User: The target is a Rieske domain-containing protein from Pseudomonadota, and the design is an 87-residue minibinder.

Target sequence: MWNGEFGEALQMTLVKACTMSDLEDGEIFKAELADHAPLALYMIGDEIFATADICTHGEASLSEDGYIEDGKVICSWHDGAFDIRTGEPCRLPCMDPLQTFPIRIEGDAVFVEI

Starting design: PMSAAERRRRLYEFFRRFRENVTEENIEEFRRELEEFVAVALEDIKASGEPDPEFLRSVENVRRSIRGYKESLENGGTAEEARKFIQ

Folding the sequences together gives this model.
Amino acid sequence: MWNGEFGEALQMTLVKACTMSDLEDGEIFKAELADHAPLALYMIGDEIFATADICTHGEASLSEDGYIEDGKVICSWHDGAFDIRTGEPCRLPCMDPLQTFPIRIEGDAVFVEI
Amino acid sequence: PMSAAERRRRLYEFFRRFRENVTEENIEEFRRELEEFVAVALEDIKASGEPDPEFLRSVENVRRSIRGYKESLENGGTAEEARKFIQ
């Protein structure tokens, strides 16, 4: 069946973003993708999350200029913040949400759905 | 008393209006409006017994934006240059 009952494949693709060894608890990894803007990947405990890498406020790179605090990514340019799980802004001047991306792990490979 | 969600929404609306409308002539009015709102919000937080640290951090960031705009003008900046402090 088409459209596979699970994800309209016509609009979503899985792309390998990195390996498990690229990720470190509490660090932000920049995933460079071939035909997509870079993503920020976060390991918090045993969970992995992905958002857009570019802050919606000042266009800072969150992987390069951000840090993790209590499940949030803080942009060091103006100290705004987003919830890593949902992408929702939680501290001004950040006002617009980050896009988030589902993660799938196969073996040691980490994939994102874009 | 305002809920946490309501005071966050009002602070975000304030900041959007501030960014869009501030001038040398009205910046003190914006600063005063902020501090009057924050005073009420602090009483609501105290009464609720529920800390709201992200609200307070956002308030400090807004205060910094107001100070930056004002200081830019005091140092001879144009209105356009001062507005870059509130991006």

How does the binder sit on the target?

Advisor: All structures and binding effects here are computed, and none comes from an experiment. Binder helices 1 and 3 meet a site made mostly of loops. On helix 1, L11, Y12, F15 and R16 cover a hydrophobic patch formed by target L92, P93 and M95, while R8 hydrogen-bonds to the backbone of target P89.

On helix 3, E54 rests against target K72 and forms a salt bridge with target R91, which also lies near the like-charged binder R57. Binder S58 and N61 hydrogen-bond to the target backbone at L92, with N61 also reaching D79. The backbone of the binder's terminal Q87 bonds to target H57.

User: What happens in the first trial, with L11Y, E54W and R57W?

Advisor: The variant scores far below the start and cannot be placed reliably on the target. Bulky aromatics may crowd target L92 and R91, and tryptophan cannot keep binder E54's salt bridge, but the individual effects are unresolved. The start remains the current lead.

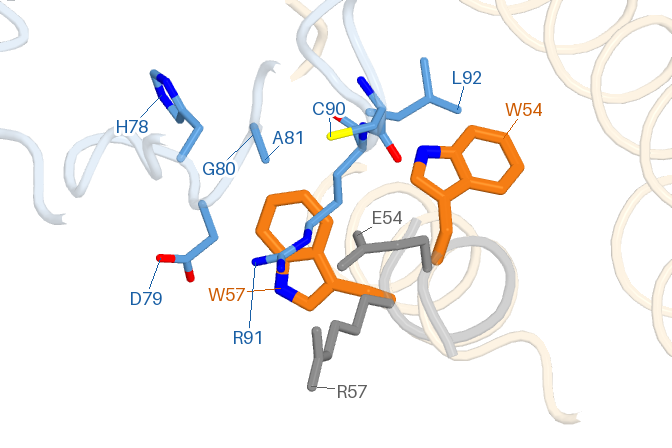
E54W and R57W overlaid on the earlier pose, with old side chains gray, new ones orange and target residues, including D79, R91 and L92, blue. Dashes in these pictures mark polar contacts in a single prediction; some don't hold up in repeat predictions, and the text doesn't count them.

User: What about S58N?

Advisor: Predicted affinity is essentially unchanged, so serine stays. Asparagine, also small and polar, keeps the contact and backbone hydrogen bond with target L92. Elsewhere, salt bridges to target D79 and D96 appear, while binder R8 loses its hydrogen bond.

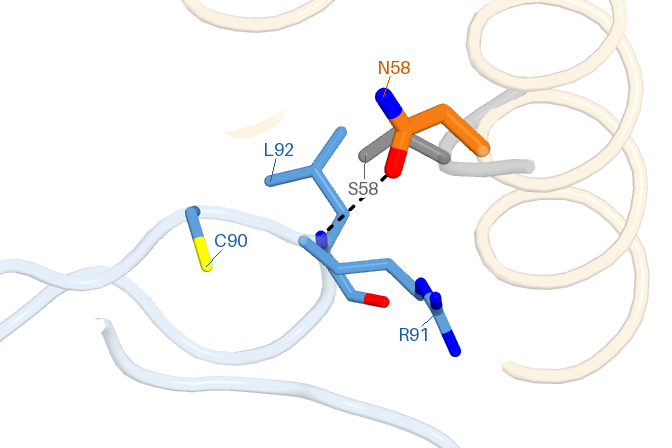
S58N beside target C90, R91 and L92.

User: And Y12F, E43G and N61S together?

Advisor: Predicted affinity rises, making this the current lead. Without its hydroxyl, binder ring 12 shifts from target L92 and M95 to lie along P89, C90, R91 and L92. Binder S61 touches target L92 but lacks asparagine's hydrogen bonds, and position 43, on helix 2, has no lasting target contact. Binder Q87 also settles against target H78 and P93. Better seating of the ring is plausible, though no single substitution can take the credit.

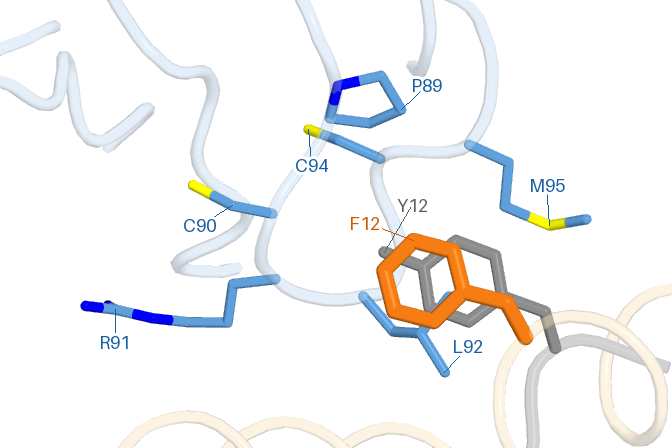
Y12F along the target loop from P89 to M95.

User: How does E54K fare?

Advisor: It scores far below the current lead, and its binding position is uncertain. In the lead, binder E54 pairs with both target K72 and R91, so lysine probably turns attraction into repulsion.

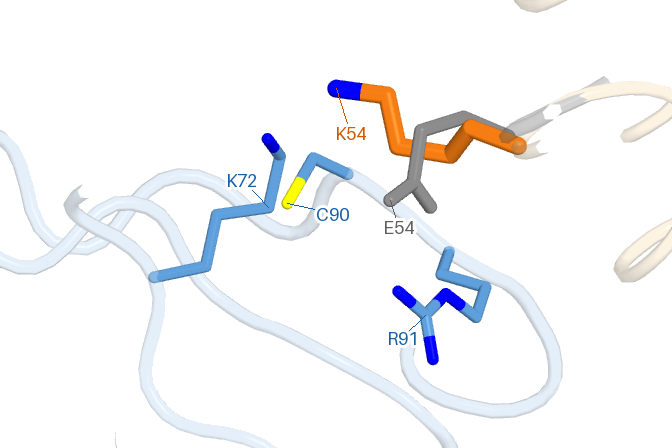
E54K overlaid on the earlier pose near target K72 and R91.

User: What does S58F do?

Advisor: Predicted affinity falls sharply, and no dependable complex emerges. Binder S58 sits close enough to bond to the backbone of target L92. Phenylalanine's side chain cannot make that bond and is probably too large for the space.

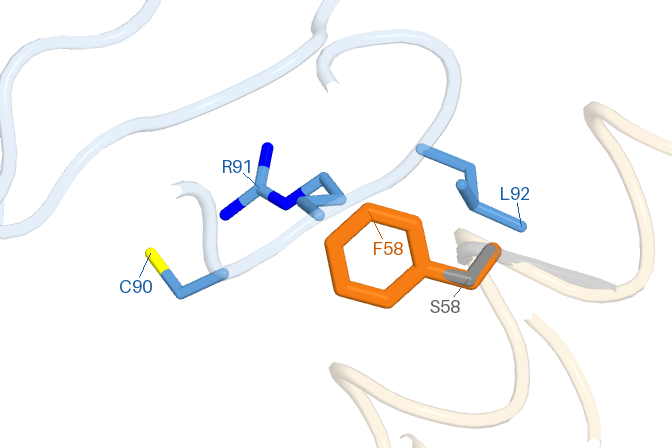
S58F overlaid on the earlier pose beside target R91 and L92.

User: Suppose R16K, G43E and S58D are combined?

Advisor: That combination scores far below the current lead, with no trustworthy placement. Aspartate may put an unpaired charge against the backbone of target L92, although the change to binder R16, which touches target M95, and the restored E43 could also contribute.

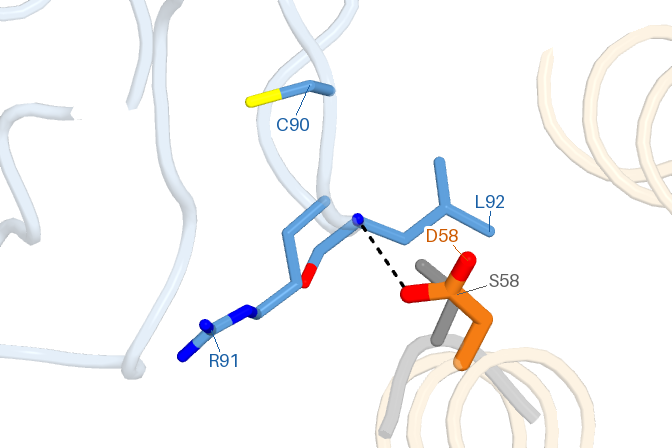
S58D with target C90, R91 and L92.

User: What comes of F12V?

Advisor: It scores level with the current lead, which keeps F12. Valine gives up the ring's contacts from target P89 to L92 and touches M95 instead. Binder R16 gains a salt bridge with target D96, which may offset the loss.

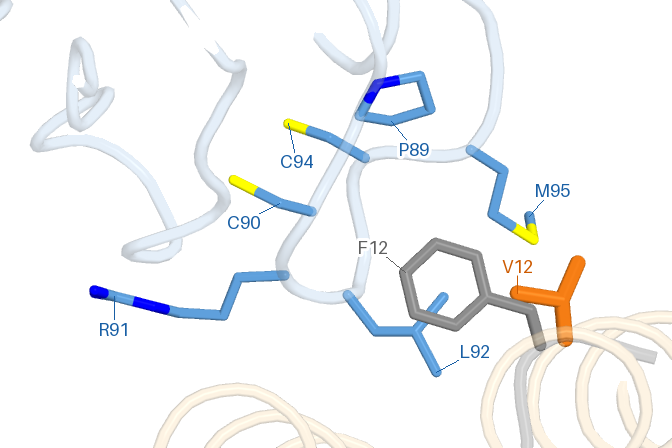
F12V near target P89, L92 and M95.

User: And R8K?

Advisor: This scores above the current lead and is carried forward. In the previous lead, binder R8 only grazes target C90, whereas lysine hydrogen-bonds to the backbone of target P89. The shorter side chain keeps the positive charge and may present it better to that carbonyl. Binder F12 also gains contact with target M95.

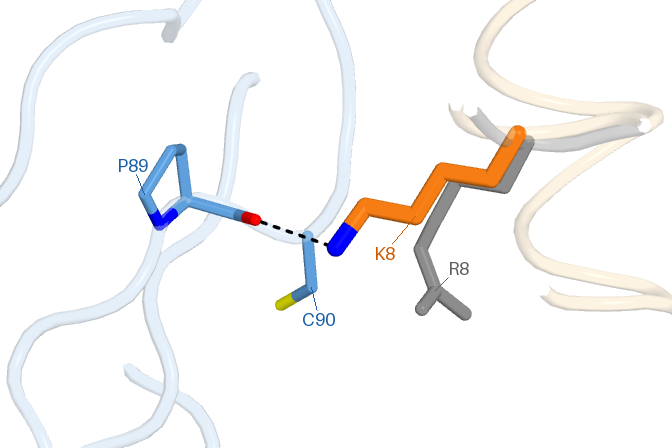
R8K beside target P89 and C90.

User: How does a trial of F12Y, R57K and L73Y turn out?

Advisor: Predicted affinity falls, so none is kept. Binder Y12 adds a hydrogen bond to the backbone of target R91, binder K57 still holds a positive charge near that arginine, and binder position 73 stays off the interface. Binder Q87 loses its packing against target H78 and P93. The cause is unclear, but an added hydrogen bond evidently guarantees no gain.

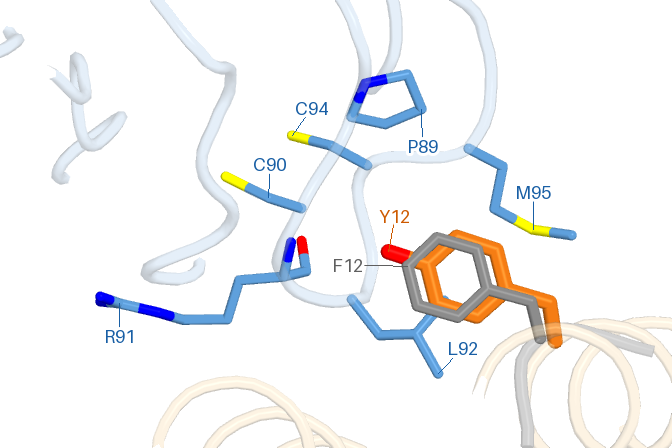
F12Y with target P89, R91, L92 and M95.

User: What about S61W?

Advisor: Predicted affinity rises, and the variant becomes the current lead. In the preceding lead, binder S61 touches target L92 and bonds to its backbone. Tryptophan gives up that bond but spreads across target H78, L92 and P93, while binder Q87 gains a hydrogen bond to H78. Burying more surface under a broad ring probably outweighs the losses, which include binder F15's contact with target P93.

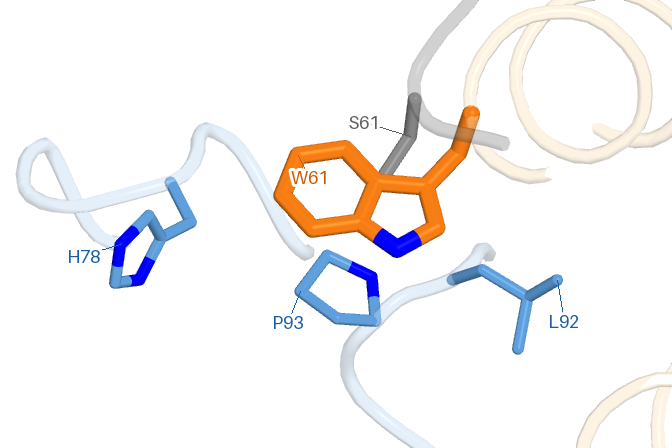
S61W among target H78, L92 and P93.

User: What follows from K8T, R16G and R57K?

Advisor: Together they score below the current lead. Binder T8 loses the bond to target P89, and G16 loses the salt bridge to target D96 and most of the contact with M95. Binder K57 leaves the like-charge pairing with target R91 in place. The shortened helix 1 side chains are plausible causes, though neither is tested alone.

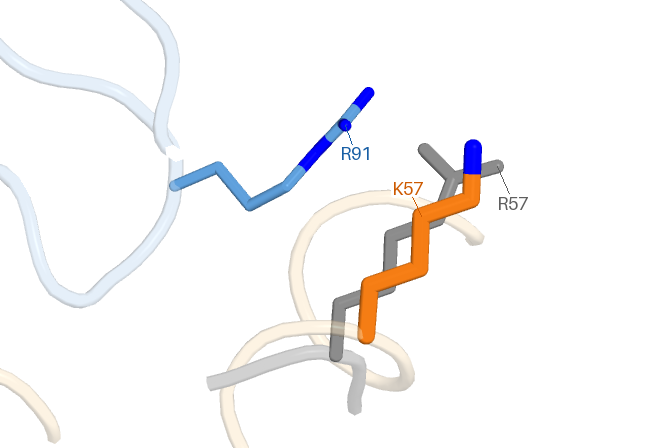
R57K next to target R91.

User: And F15L, R19G and V62I?

Advisor: Predicted affinity falls a long way. Binder L15 still meets target L92 and M95, binder I62 touches L92 more fully than valine does, and binder G19 loses a faint contact with M95. However, binder W61 leaves target H78 and L92, and binder F12 leaves target R91. The combination may unseat these neighboring rings.

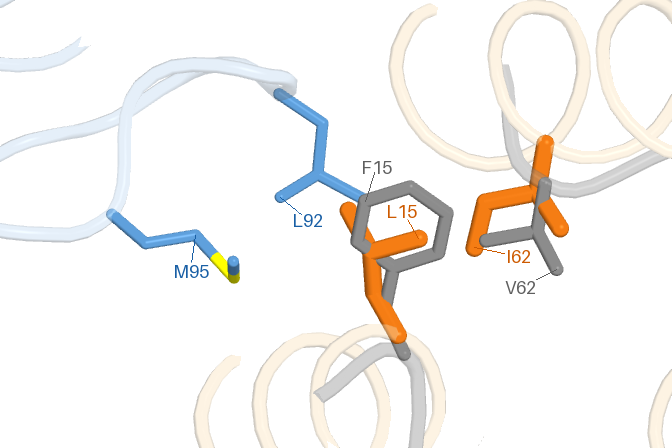
F15L and V62I around target L92 and M95.

User: What does F15R do alone?

Advisor: It scores far below the current lead. Arginine still reaches target L92 and M95, but brings a charge onto a hydrophobic patch, where shedding water is probably costly. Binder F12 again loses target R91, and binder W61 loses target H78, suggesting that F15 helps position the wider interface.

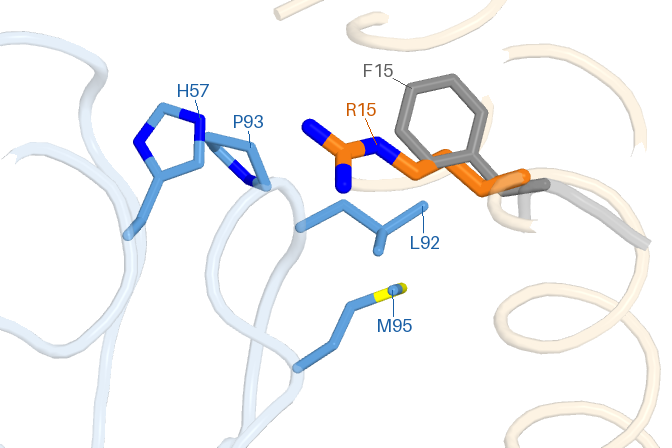
F15R near target H57, L92, P93 and M95.

User: How does W61F compare?

Advisor: Predicted affinity holds about steady, and W61 is retained. Phenylalanine loses target H78 but still covers L92 and P93, so an aromatic ring over those residues may supply most of the benefit.

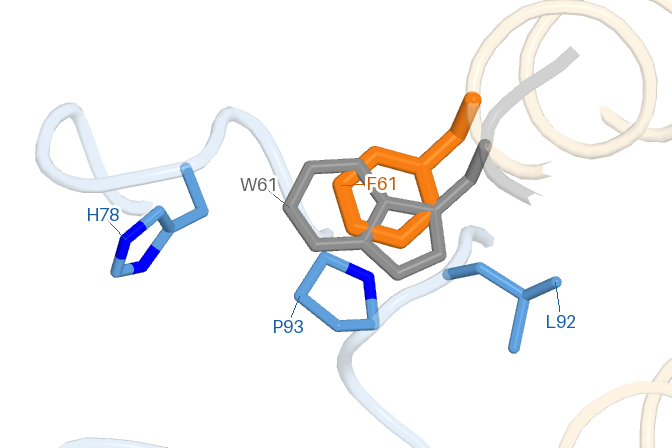
W61F beside target H78, L92 and P93.

User: What about E54F?

Advisor: It scores below the current lead. The ring lies against target K72, C90 and R91 but cannot form glutamate's salt bridges. Surface contact apparently does not replace charge pairing here.

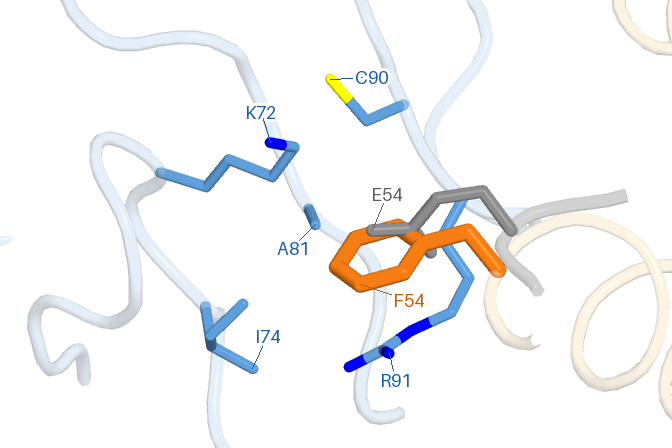
E54F with target K72, C90 and R91.

User: And E54K, now that the binder carries K8 and W61?

Advisor: Predicted affinity again falls steeply, leaving the placement unresolved. At this position an acid ranks above a neutral ring, and a base fares worst, consistent with the positive charges of target K72 and R91.

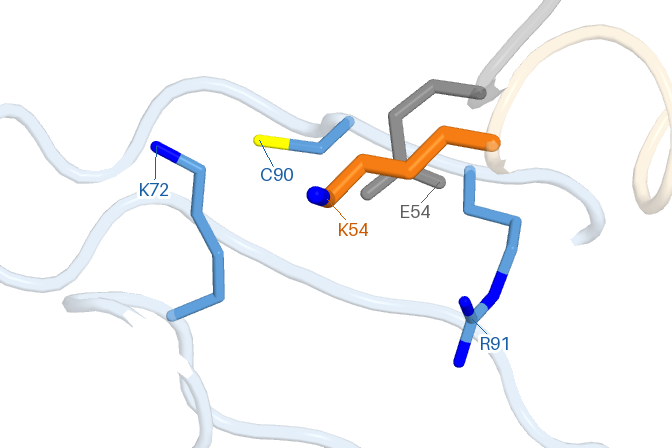
E54K overlaid on the earlier pose beside target K72, C90 and R91.

User: How do K8A, R19F and W61N perform?

Advisor: The variant scores below the current lead. Binder A8 loses the hydrogen bond to target P89, while binder F19 gains fuller contact with target M95. Binder N61 bonds to the target backbone at D79 and L92 but no longer covers H78. The new contacts apparently do not make up for losing the lysine and tryptophan, though the effects cannot be separated.

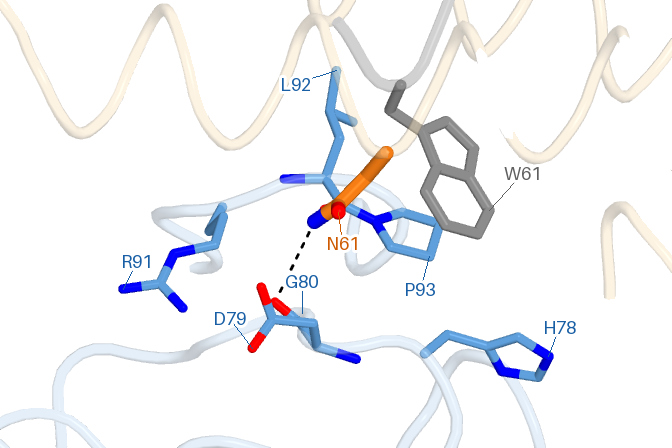
W61N near target H78, D79, L92 and P93.

User: What happens with F12L?

Advisor: There is a large fall in predicted affinity. Leucine keeps target L92 and M95 but loses P89 and R91. Those losses alone do not explain the result, since valine also loses them without penalty in an earlier lead. Side-chain shape or the changed background may matter.

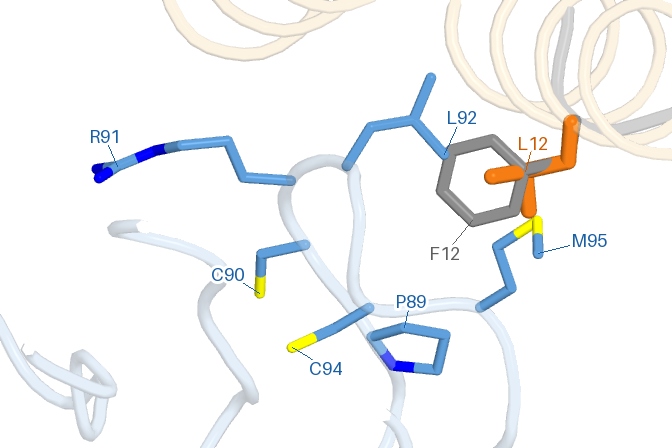
F12L with target P89, R91, L92 and M95.

User: And F12D, E54V and S58D?

Advisor: This trial scores far below the current lead. Binder D12 retains only target M95, and binder V54 merely brushes target C90, with no salt bridges. Binder D58 keeps the backbone bond to target L92, and binder R57 gains bonds to the target backbone. Lost charge pairing and acids beside a hydrophobic patch could both contribute.

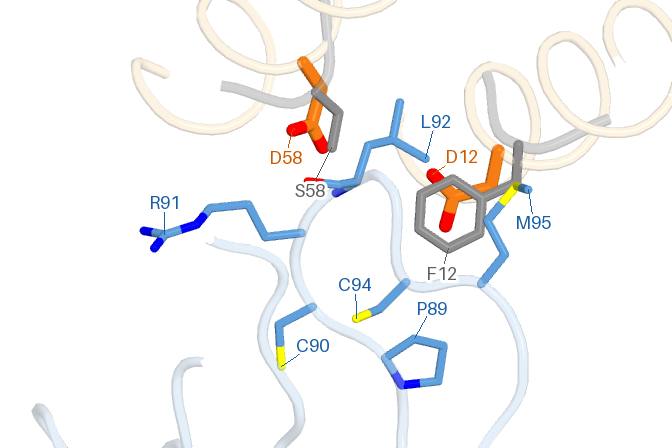
F12D and S58D along the target loop from P89 to M95.

User: Which design ranks highest overall?

Advisor: The lead from the S61W trial does, scoring far above the start with a confidently predicted interface. Relative to the start, it carries R8K, Y12F, E43G and N61W.

Final design: PMSAAERKRRLFEFFRRFRENVTEENIEEFRRELEEFVAVALGDIKASGEPDPEFLRSVEWVRRSIRGYKESLENGGTAEEARKFIQ

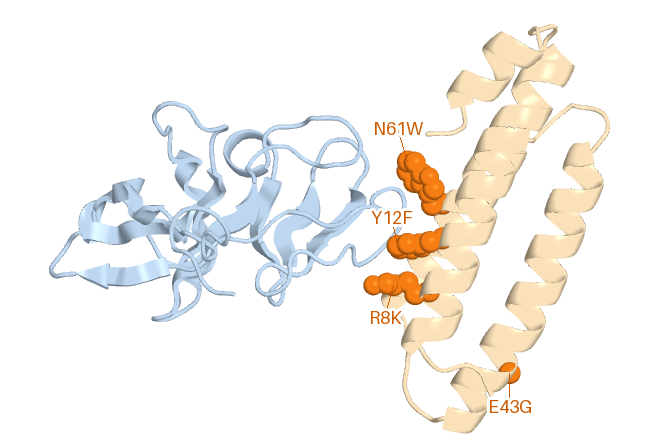
The whole final complex, with the target pale blue, the binder pale orange and side chains that differ from the start as orange spheres.

User: What does this target want from a binder?

Advisor: The predictions favor hydrophobic cover over target L92, P93 and M95, supplied by binder L11, F12, F15 and an aromatic residue at 61, where tryptophan and phenylalanine score alike. Position 12 is less clear-cut: valine is tolerated in one background, while leucine is very costly in another.

Around that patch, they favor glutamate at binder position 54 to pair with target K72 and R91, a small neutral polar residue at 58 for the backbone of target L92, and lysine at 8 for the backbone of target P89. Binder R16 and Q87 add polar contacts with target D96 and H78, respectively, though their contributions, like those of L11 and G43, are never isolated.

The predictions disfavor a positive charge or loss of the acid at binder position 54, arginine at 15 and a bulky ring at 58. Aspartate at 12 or 58 also looks risky, although it appears only alongside other substitutions.